The target is a bacterial TonB C-terminal domain-containing protein.

Target sequence: MQKVEGPRGNANVAVESQRGGKVGNAAAVVQRMRAGFRNCYQKGLNENPDAQGSVRLTIEVGPGGEVRNVTAVPSGTLPPSVVACVQARARAAQFDPPEGGSAAIVVPVTFVKQ

Starting minibinder sequence: NKYRDLSIDEQVELYDNGLIDADEVFPDAADVSAEAKDIILQYNGKGSLKDIVKNAFADRSPAEAEREAEAAVALYEEWEREYGNR

Co-folded model of the target and the binder:
């Protein structure tokens, strides 16, 4: 019955930098991703309780605010499934159209085991 | 759905705070992946949900991405219809 939780996980996100055109809602959009990133990590913890680390995302935003590419650079002991999950969540974002038609947003995601 | 008395905003708030999972919001939607359910709950109403889901699954076959997107849109529209005016 009870699906015994392994260690509980959390995720911290921020916008570290933006390159190219300005995206007015970058911080708000990134903060909305936090729940999904936590869920990615929690699934990883259920499979490997020792998983921890971070993922540095570079999110390339097109003229309509659509995500065109996400580069994910992990560190620590995160399973590849967690990294792929985080990358897919970032692709599922919609930003305000960047001034000038394109932007790259750098988002460090840090996972904390509790 | 045991959260049927809650508005969409209330269900999303519980999800955002880690109190419920996406499968608990959508317990009867076995044809929609947990990943797609998370995307529905993250969706802010901007942009095409179908395109957003297809983009999230861009690393999969085009057929799989299309199935995920179609299932997610159908589920989102049902959810909006059922709870969106509460």

All structures and binding effects here are computed estimates that only experiments could confirm.

Would predicted binding be better or worse after N44F/K46N? Both positions lie in a binder loop, where Asn44 grazes target Gln94 and Lys46 forms a salt bridge with target Asp96. Far worse, the prediction says, and no reliable binding arrangement emerges. The added ring or the lost positive charge could be responsible, but this trial cannot separate them. The starting design remains the parent, the best design so far.

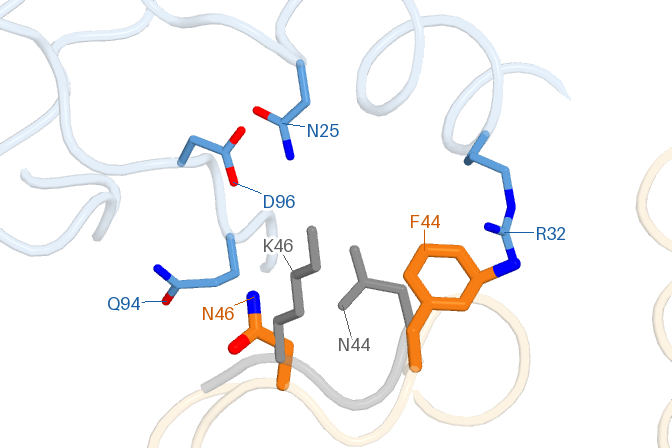
N44F/K46N is shown with old side chains in gray, new ones in orange, and target Asn25, Arg32, Gln94 and Asp96 in blue. The close-ups each come from a single predicted structure, whose polar contacts are dashed; only those that persist from model to model count as bonds in the text.

True or false: I52L, which replaces a side chain in the binder's third helix that rests on target Ala92, weakens modelled binding? False, predicted binding strengthens. Leu52 keeps that contact and reaches target Gln94, while binder Asn55 settles against target Arg91. Leucine is as large and as hydrophobic as isoleucine, so a subtle difference in fit is the likely cause. This variant becomes the parent.

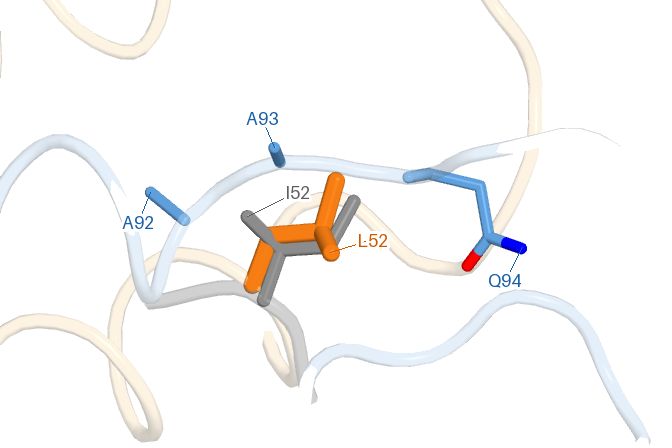
I52L is shown beside target Ala92, Ala93 and Gln94.

Would L52V, shortening the leucine that now touches target Ala92 and Gln94, be expected to disrupt binding? No, modelled binding looks undisturbed. Valine retains only the Ala92 contact, which suggests that reaching Gln94 is dispensable and does not explain leucine's earlier gain. The parent keeps Leu52.

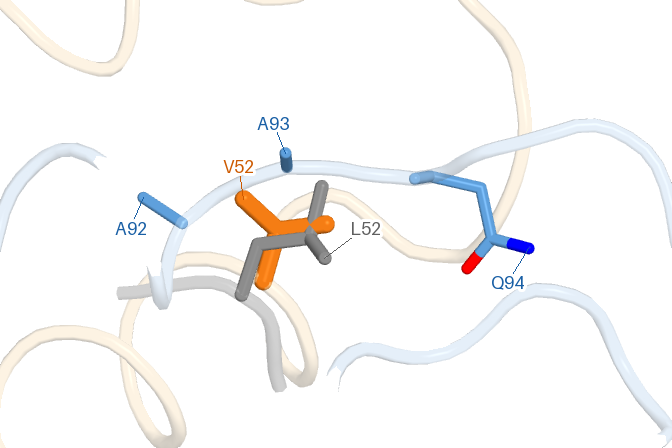
L52V is shown beside target Ala92, Ala93 and Gln94.

In the parent, loop residue Asn44 brushes target Val29, Arg32 and Gln94. Would modelled binding be better or worse after N44Y? Much worse, by the computed estimate, and the binder can no longer be placed with confidence. This time an aromatic ring at position 44 is the only change, so the loop probably has little room for such bulk, however light its original contacts.

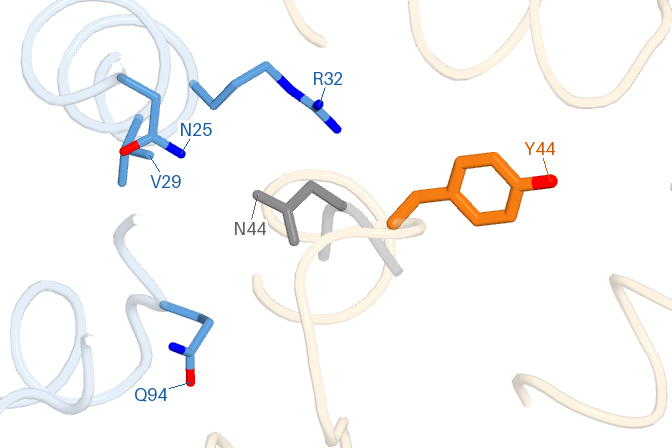
N44Y is laid onto the parent's pose near target Asn25, Val29, Arg32 and Gln94.

Asp16, in the binder's first helix, forms a salt bridge with target Arg32 and a backbone hydrogen bond with target Arg34, while binder Leu52 lies against target Ala92 and Gln94. True or false: D16Y/L52W is expected to make a weaker binder? True, it is predicted to be far weaker, with no dependable docking. Losing a charge pair and crowding position 52 are both plausible causes, and the parent takes neither substitution.

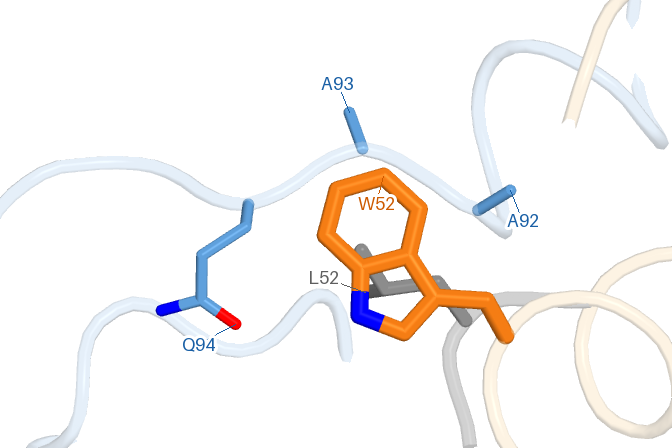
L52W is shown with target Ala92, Ala93 and Gln94.

Would D9E/N44D disrupt computed binding, given that Asp9 in the binder's first helix has no lasting target contact and its Asn44 only skims target Val29, Arg32 and Gln94? No, binding is expected to stay about the same. Glu9 remains unengaged, and Asp44 just reaches target Arg32. Aspartate is close to asparagine in size, which may be why the loop accepts it more readily than a ring. The parent is unchanged.

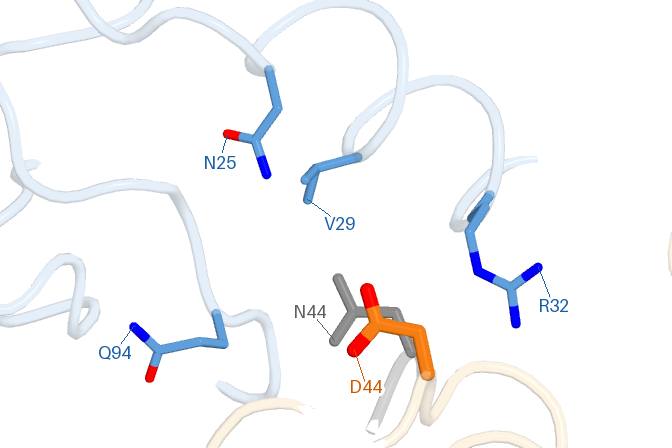
N44D is shown near target Asn25, Val29, Arg32 and Gln94.

Would the binder be expected to fare better or worse with D16G/E35M/Y43F/A56R? Its Asp16 and its second-helix Glu35 form salt bridges with target Arg32 and Lys43, respectively, and its loop residue Tyr43 grazes that same arginine. Its Ala56, in the third helix, sits against target Ala92 and makes a backbone hydrogen bond to target Arg91. Predicted binding is far worse, and the arrangement of the complex becomes uncertain. Removing two acids and adding an arginine probably suits this positively charged surface poorly, although no single substitution can be blamed.

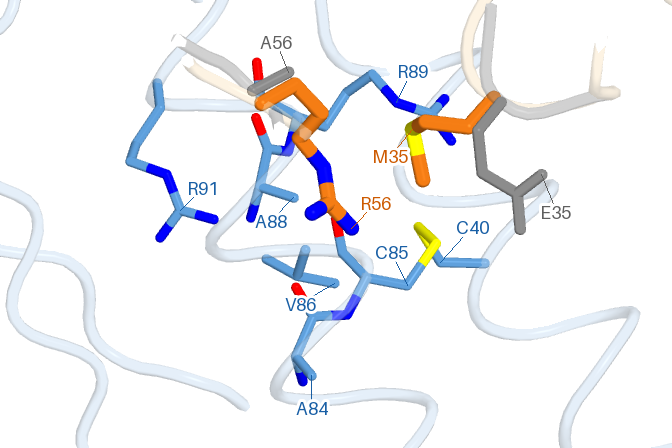
E35M/A56R is laid onto the parent's pose near target Cys40, Cys85, Ala88, Arg89 and Arg91.

Asp38, in the binder's second helix, hydrogen-bonds to target Asn39 and lies against target Arg89 in a salt bridge, while binder Ala56 meets target Arg91 and Ala92. True or false: D38M/A56W weakens predicted binding? True, computed binding falls sharply, leaving no trustworthy contacts to inspect. Methionine cannot reproduce the charge pair, and tryptophan needs far more space than alanine, so either could contribute. Both are set aside.

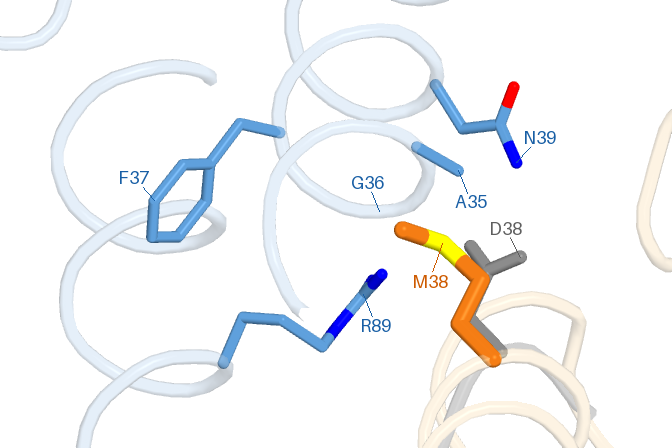
D38M is laid onto the parent's pose near target Ala35, Gly36, Asn39 and Arg89.

Would L52Y, which puts a ring where the binder's leucine meets target Ala92 and Gln94, disrupt modelled binding? Yes, severely, according to the prediction, and the binder finds no convincing seat on the target. Since isoleucine, leucine and valine can all be accommodated here, the likely trouble is tyrosine's larger, more rigid side chain.

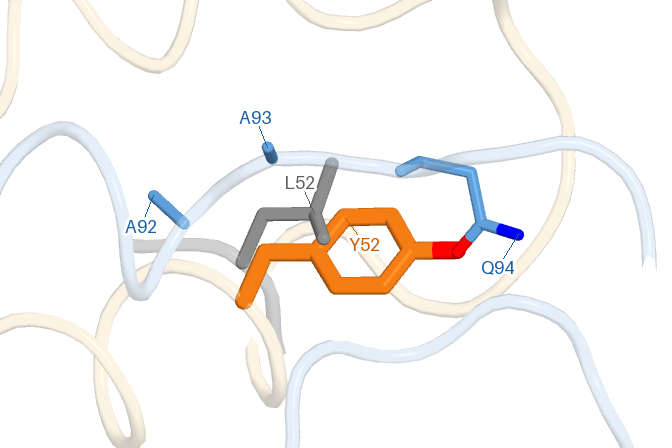
L52Y is shown beside target Ala92, Ala93 and Gln94.

Would computed binding be better or worse after L52N, which offers target Ala92 and Gln94 a polar amide in place of that leucine? Neither, it is predicted to be similar. Binder Asn52 still touches target Ala92, and binder Glu35 gains a contact with target Arg89. Compact size therefore seems to matter more than hydrophobicity at position 52. With no clear gain, the parent retains leucine.

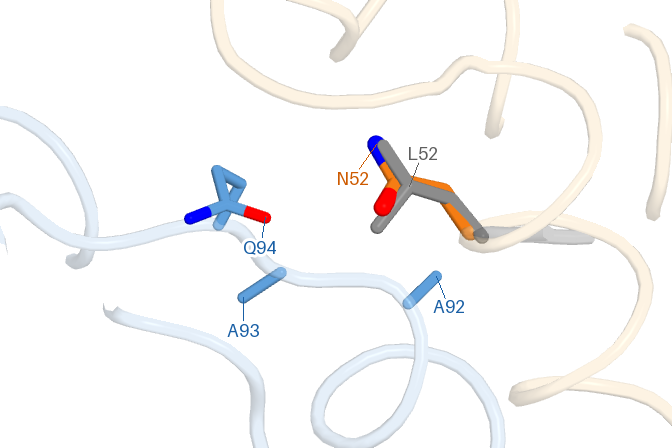
L52N is shown beside target Ala92, Ala93 and Gln94.

True or false: A56W alone, enlarging the alanine that sits by target Arg91 and Ala92, is predicted to make a weaker binder? True, it is modelled as much weaker, with no well-defined placement. The tryptophan is thus sufficient to do the damage even with binder Asp38 intact. The third helix probably approaches the target too closely here to admit a large side chain, and alanine stays.

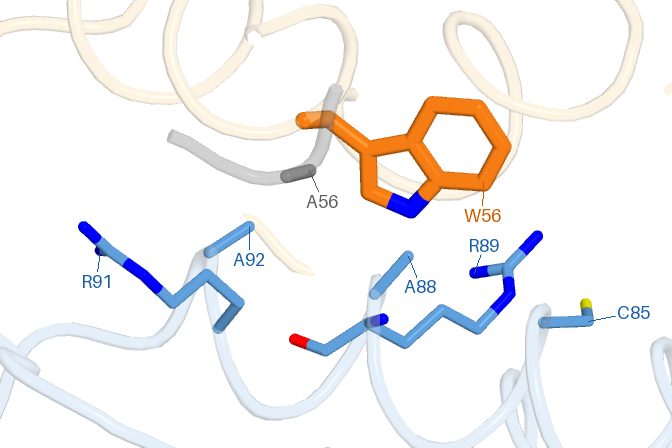
A56W is shown among target Cys85, Ala88, Arg89, Arg91 and Ala92.

Would V12F/D38F/L52W/D59S be expected to disrupt binding? In the parent, first-helix Val12 brushes target Arg32, Asp38 engages target Asn39 and Arg89, Leu52 rests on target Ala92 and Gln94, and loop residue Asp59 forms a salt bridge with target Arg91. Yes, predicted binding suffers greatly, and the binder shifts position. Its Phe38 lies on target Arg89 and Ala92 and its Trp52 on target Gln94, while Phe12 and Ser59 make no steady contact.

Binder Ile20 and Asp21 pick up hydrogen bonds to target Asn39, but binder Asn55 and Ala56 lose theirs to target Arg91. Losing the hold on that arginine plausibly contributes to the decline, though the substitutions cannot be judged separately.

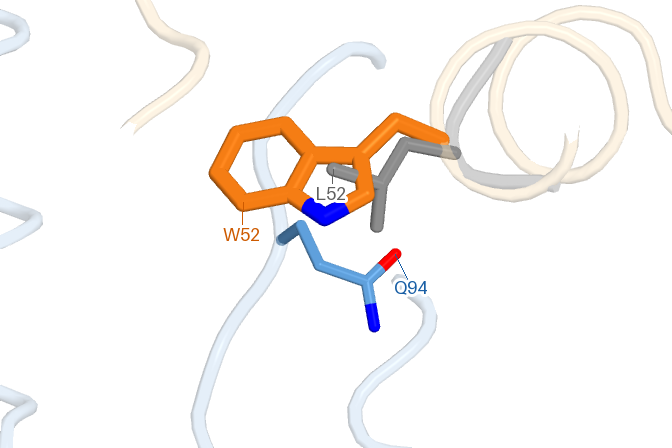
L52W is shown near target Gln94, with the parent laid onto the new pose.

Would computed binding be better or worse after Q11K/Q42E? The binder's Gln11, in the first helix, has no consistent target contact, and its Gln42, in the second, leans on target Met33. Better, by the prediction. Binder Glu42 fits against target Arg32, Met33 and Arg89, makes hydrogen bonds involving backbone atoms with target Arg32 and Gly36, and forms a salt bridge with Arg89. Binder Ile39 also reaches that arginine, although a few contacts elsewhere drop away.

Glutamate keeps glutamine's shape while placing a negative charge between two arginines. That makes it the likelier contributor, since binder Lys11 stays out of contact, but neither substitution is tested alone. Both enter the parent.

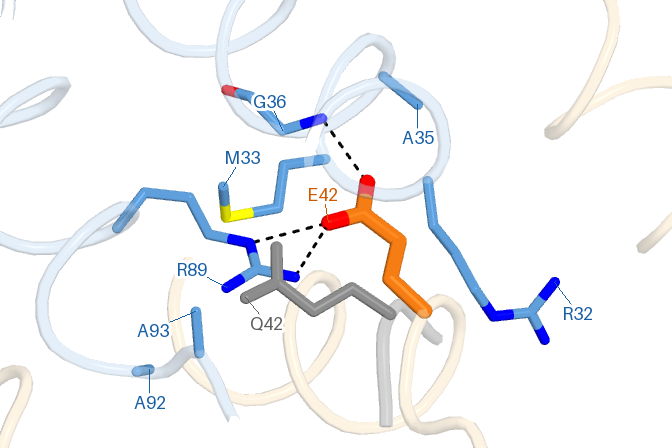
Q42E is shown among target Arg32, Met33, Gly36 and Arg89.

True or false: I8S/E24D/D38Q/N44D weakens modelled binding? The parent's first-helix Ile8 and loop residue Glu24 have no steady partners on the target, its Asp38 lies against target Gly36 and Asn39 and hydrogen-bonds to the latter, and its Asn44 skims target Arg32. False, predicted binding becomes far stronger. Gln38 preserves the aspartate's contacts, while Ser8, Asp24 and Asp44 make no lasting ones.

Elsewhere, binder Tyr15 and Ala22 gain contacts with target Asn39, and binder Ala34 with target Lys43. Binder Ile39 leaves target Arg89, and binder Asn55 loses a backbone hydrogen bond to target Arg91. A closer fit around target Asn39 may help, but the contacts do not explain so large a gain or single out a substitution. All four are carried forward.

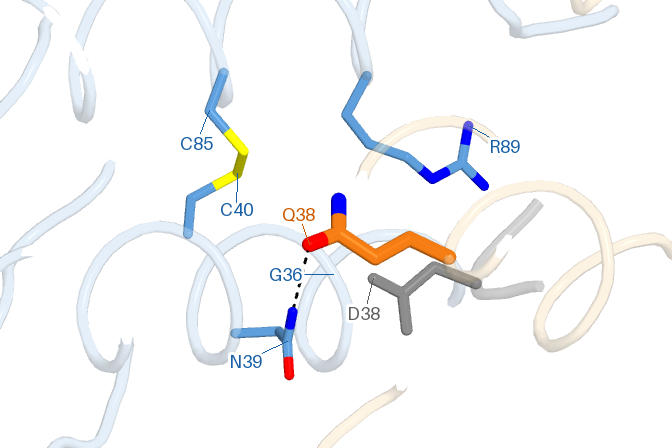
D38Q is shown with target Gly36, Asn39, Cys40, Cys85 and Arg89.

Would A34S, adding a hydroxyl where the binder's second helix touches target Lys43, be expected to disrupt binding? No, computed binding is essentially unchanged. Ser34 keeps the contact, probably because it is nearly as small as alanine. Binder Asp21 gains a contact with target Gln42, and binder Gln38 loses its hydrogen bond to target Asn39. The parent keeps Ala34.

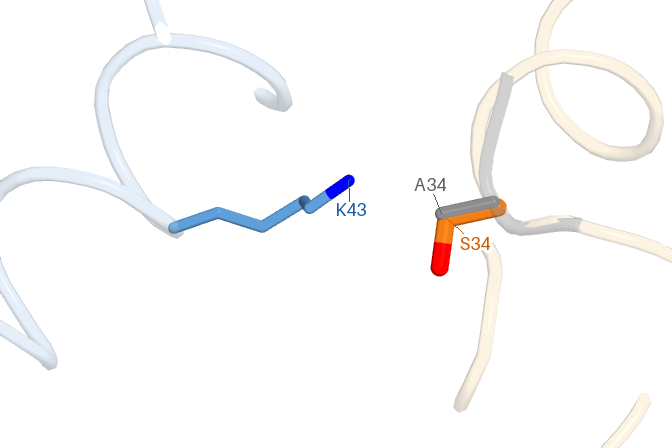
A34S is shown beside target Lys43.

Would modelled binding be better or worse after E35R/E42F? Binder Glu35 now rests on target Cys85, and binder Glu42 nestles among target Arg32, Met33, Ala35 and Gly36 while pairing with target Arg89. Far worse, the prediction indicates, and the binder moves. Its Arg35 ends up near the like charge of target Arg91, and its Phe42 lies against target Val29, Arg32, Ala92, Ala93 and Gln94. Binder Tyr15 leaves target Ala35 and Asn39 for Arg89, and binder Asp21 trades its salt bridge with target Arg38 for one with Lys43. Charge repulsion and the loss of Glu42's salt bridge probably outweigh the new packing, so the parent stands.

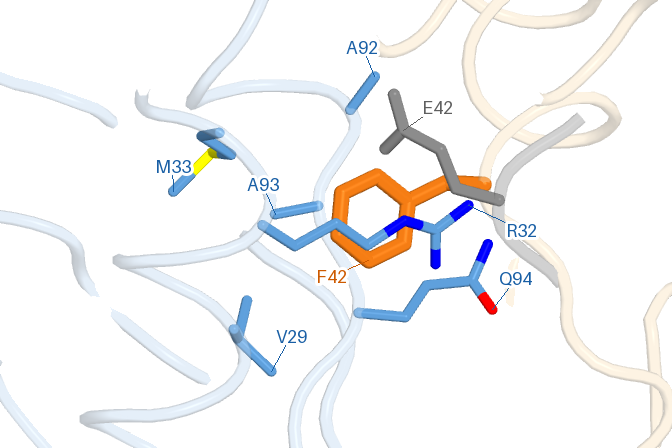
E42F is shown near target Val29, Arg32, Met33, Ala92, Ala93 and Gln94, with the parent laid onto the new pose.

Binder Gly18, in a loop, makes a backbone hydrogen bond to target Arg8, and binder Gln38 contacts target Gly36 and Asn39. True or false: G18S/Q38S is expected to make a weaker binder? False, its predicted binding hardly moves. Ser18 keeps the backbone bond, adds hydrogen bonds to target Asn10 and Arg34, and touches target Arg38, whereas Ser38 only grazes target Gly36, Asn39 and Arg89. Gains at one site may offset losses at the other, or both may matter little. Neither substitution is kept.

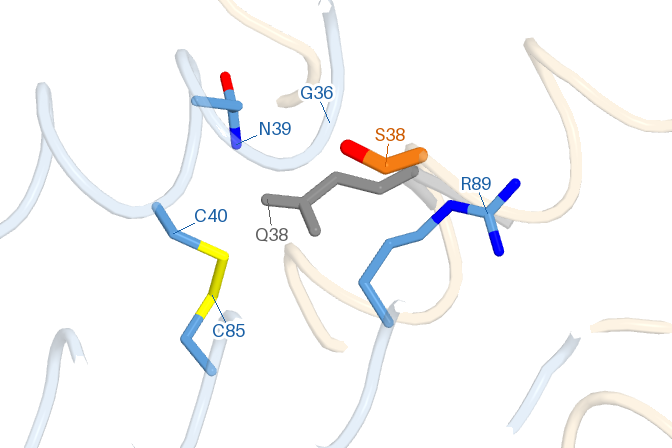
Q38S is shown with target Gly36, Asn39, Cys40, Cys85 and Arg89.

The best design overall carries I8S/Q11K/E24D/D38Q/Q42E/N44D/I52L. It has a confidently modelled interface and is predicted to bind far better than the starting design.

Final sequence: NKYRDLSSDEKVELYDNGLIDADDVFPDAADVSAEAKQIILEYDGKGSLKDLVKNAFADRSPAEAEREAEAAVALYEEWEREYGNR

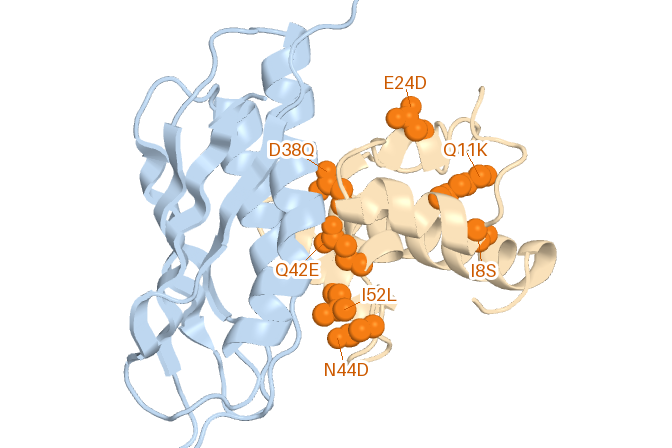
The final complex is shown with the target in pale blue, the binder in pale orange, and side chains that differ from the start as orange spheres.

What, then, does this target want from a binder? The predictions favor acidic side chains facing its arginines and lysines. Binder Glu42 pairs with target Arg89, binder Asp16 with target Arg32, binder Asp21 with target Arg8 and Arg38, binder Asp23 with target Lys43, and binder Asp59 with target Arg91. Among these charge pairs, the ring of binder Tyr15 covers target Ala35 and Asn39, and the amide of binder Asn55 hydrogen-bonds to the target backbone at Val67 and Arg91. Binder position 38 appears well served by a polar side chain such as glutamine, with no charge required.

Around target Ala88 and Ala92, the predictions favor compact binder residues: isoleucine at 39, leucine or something no bulkier at 52, and alanine at 56. They disfavor aromatic rings at binder positions 44, 52 and 56, each of which is enough alone to spoil the modelled complex. On the less direct evidence of combined substitutions, they also argue against trading salt-bridging acids for hydrophobic residues or bringing positive charge close to target Arg91.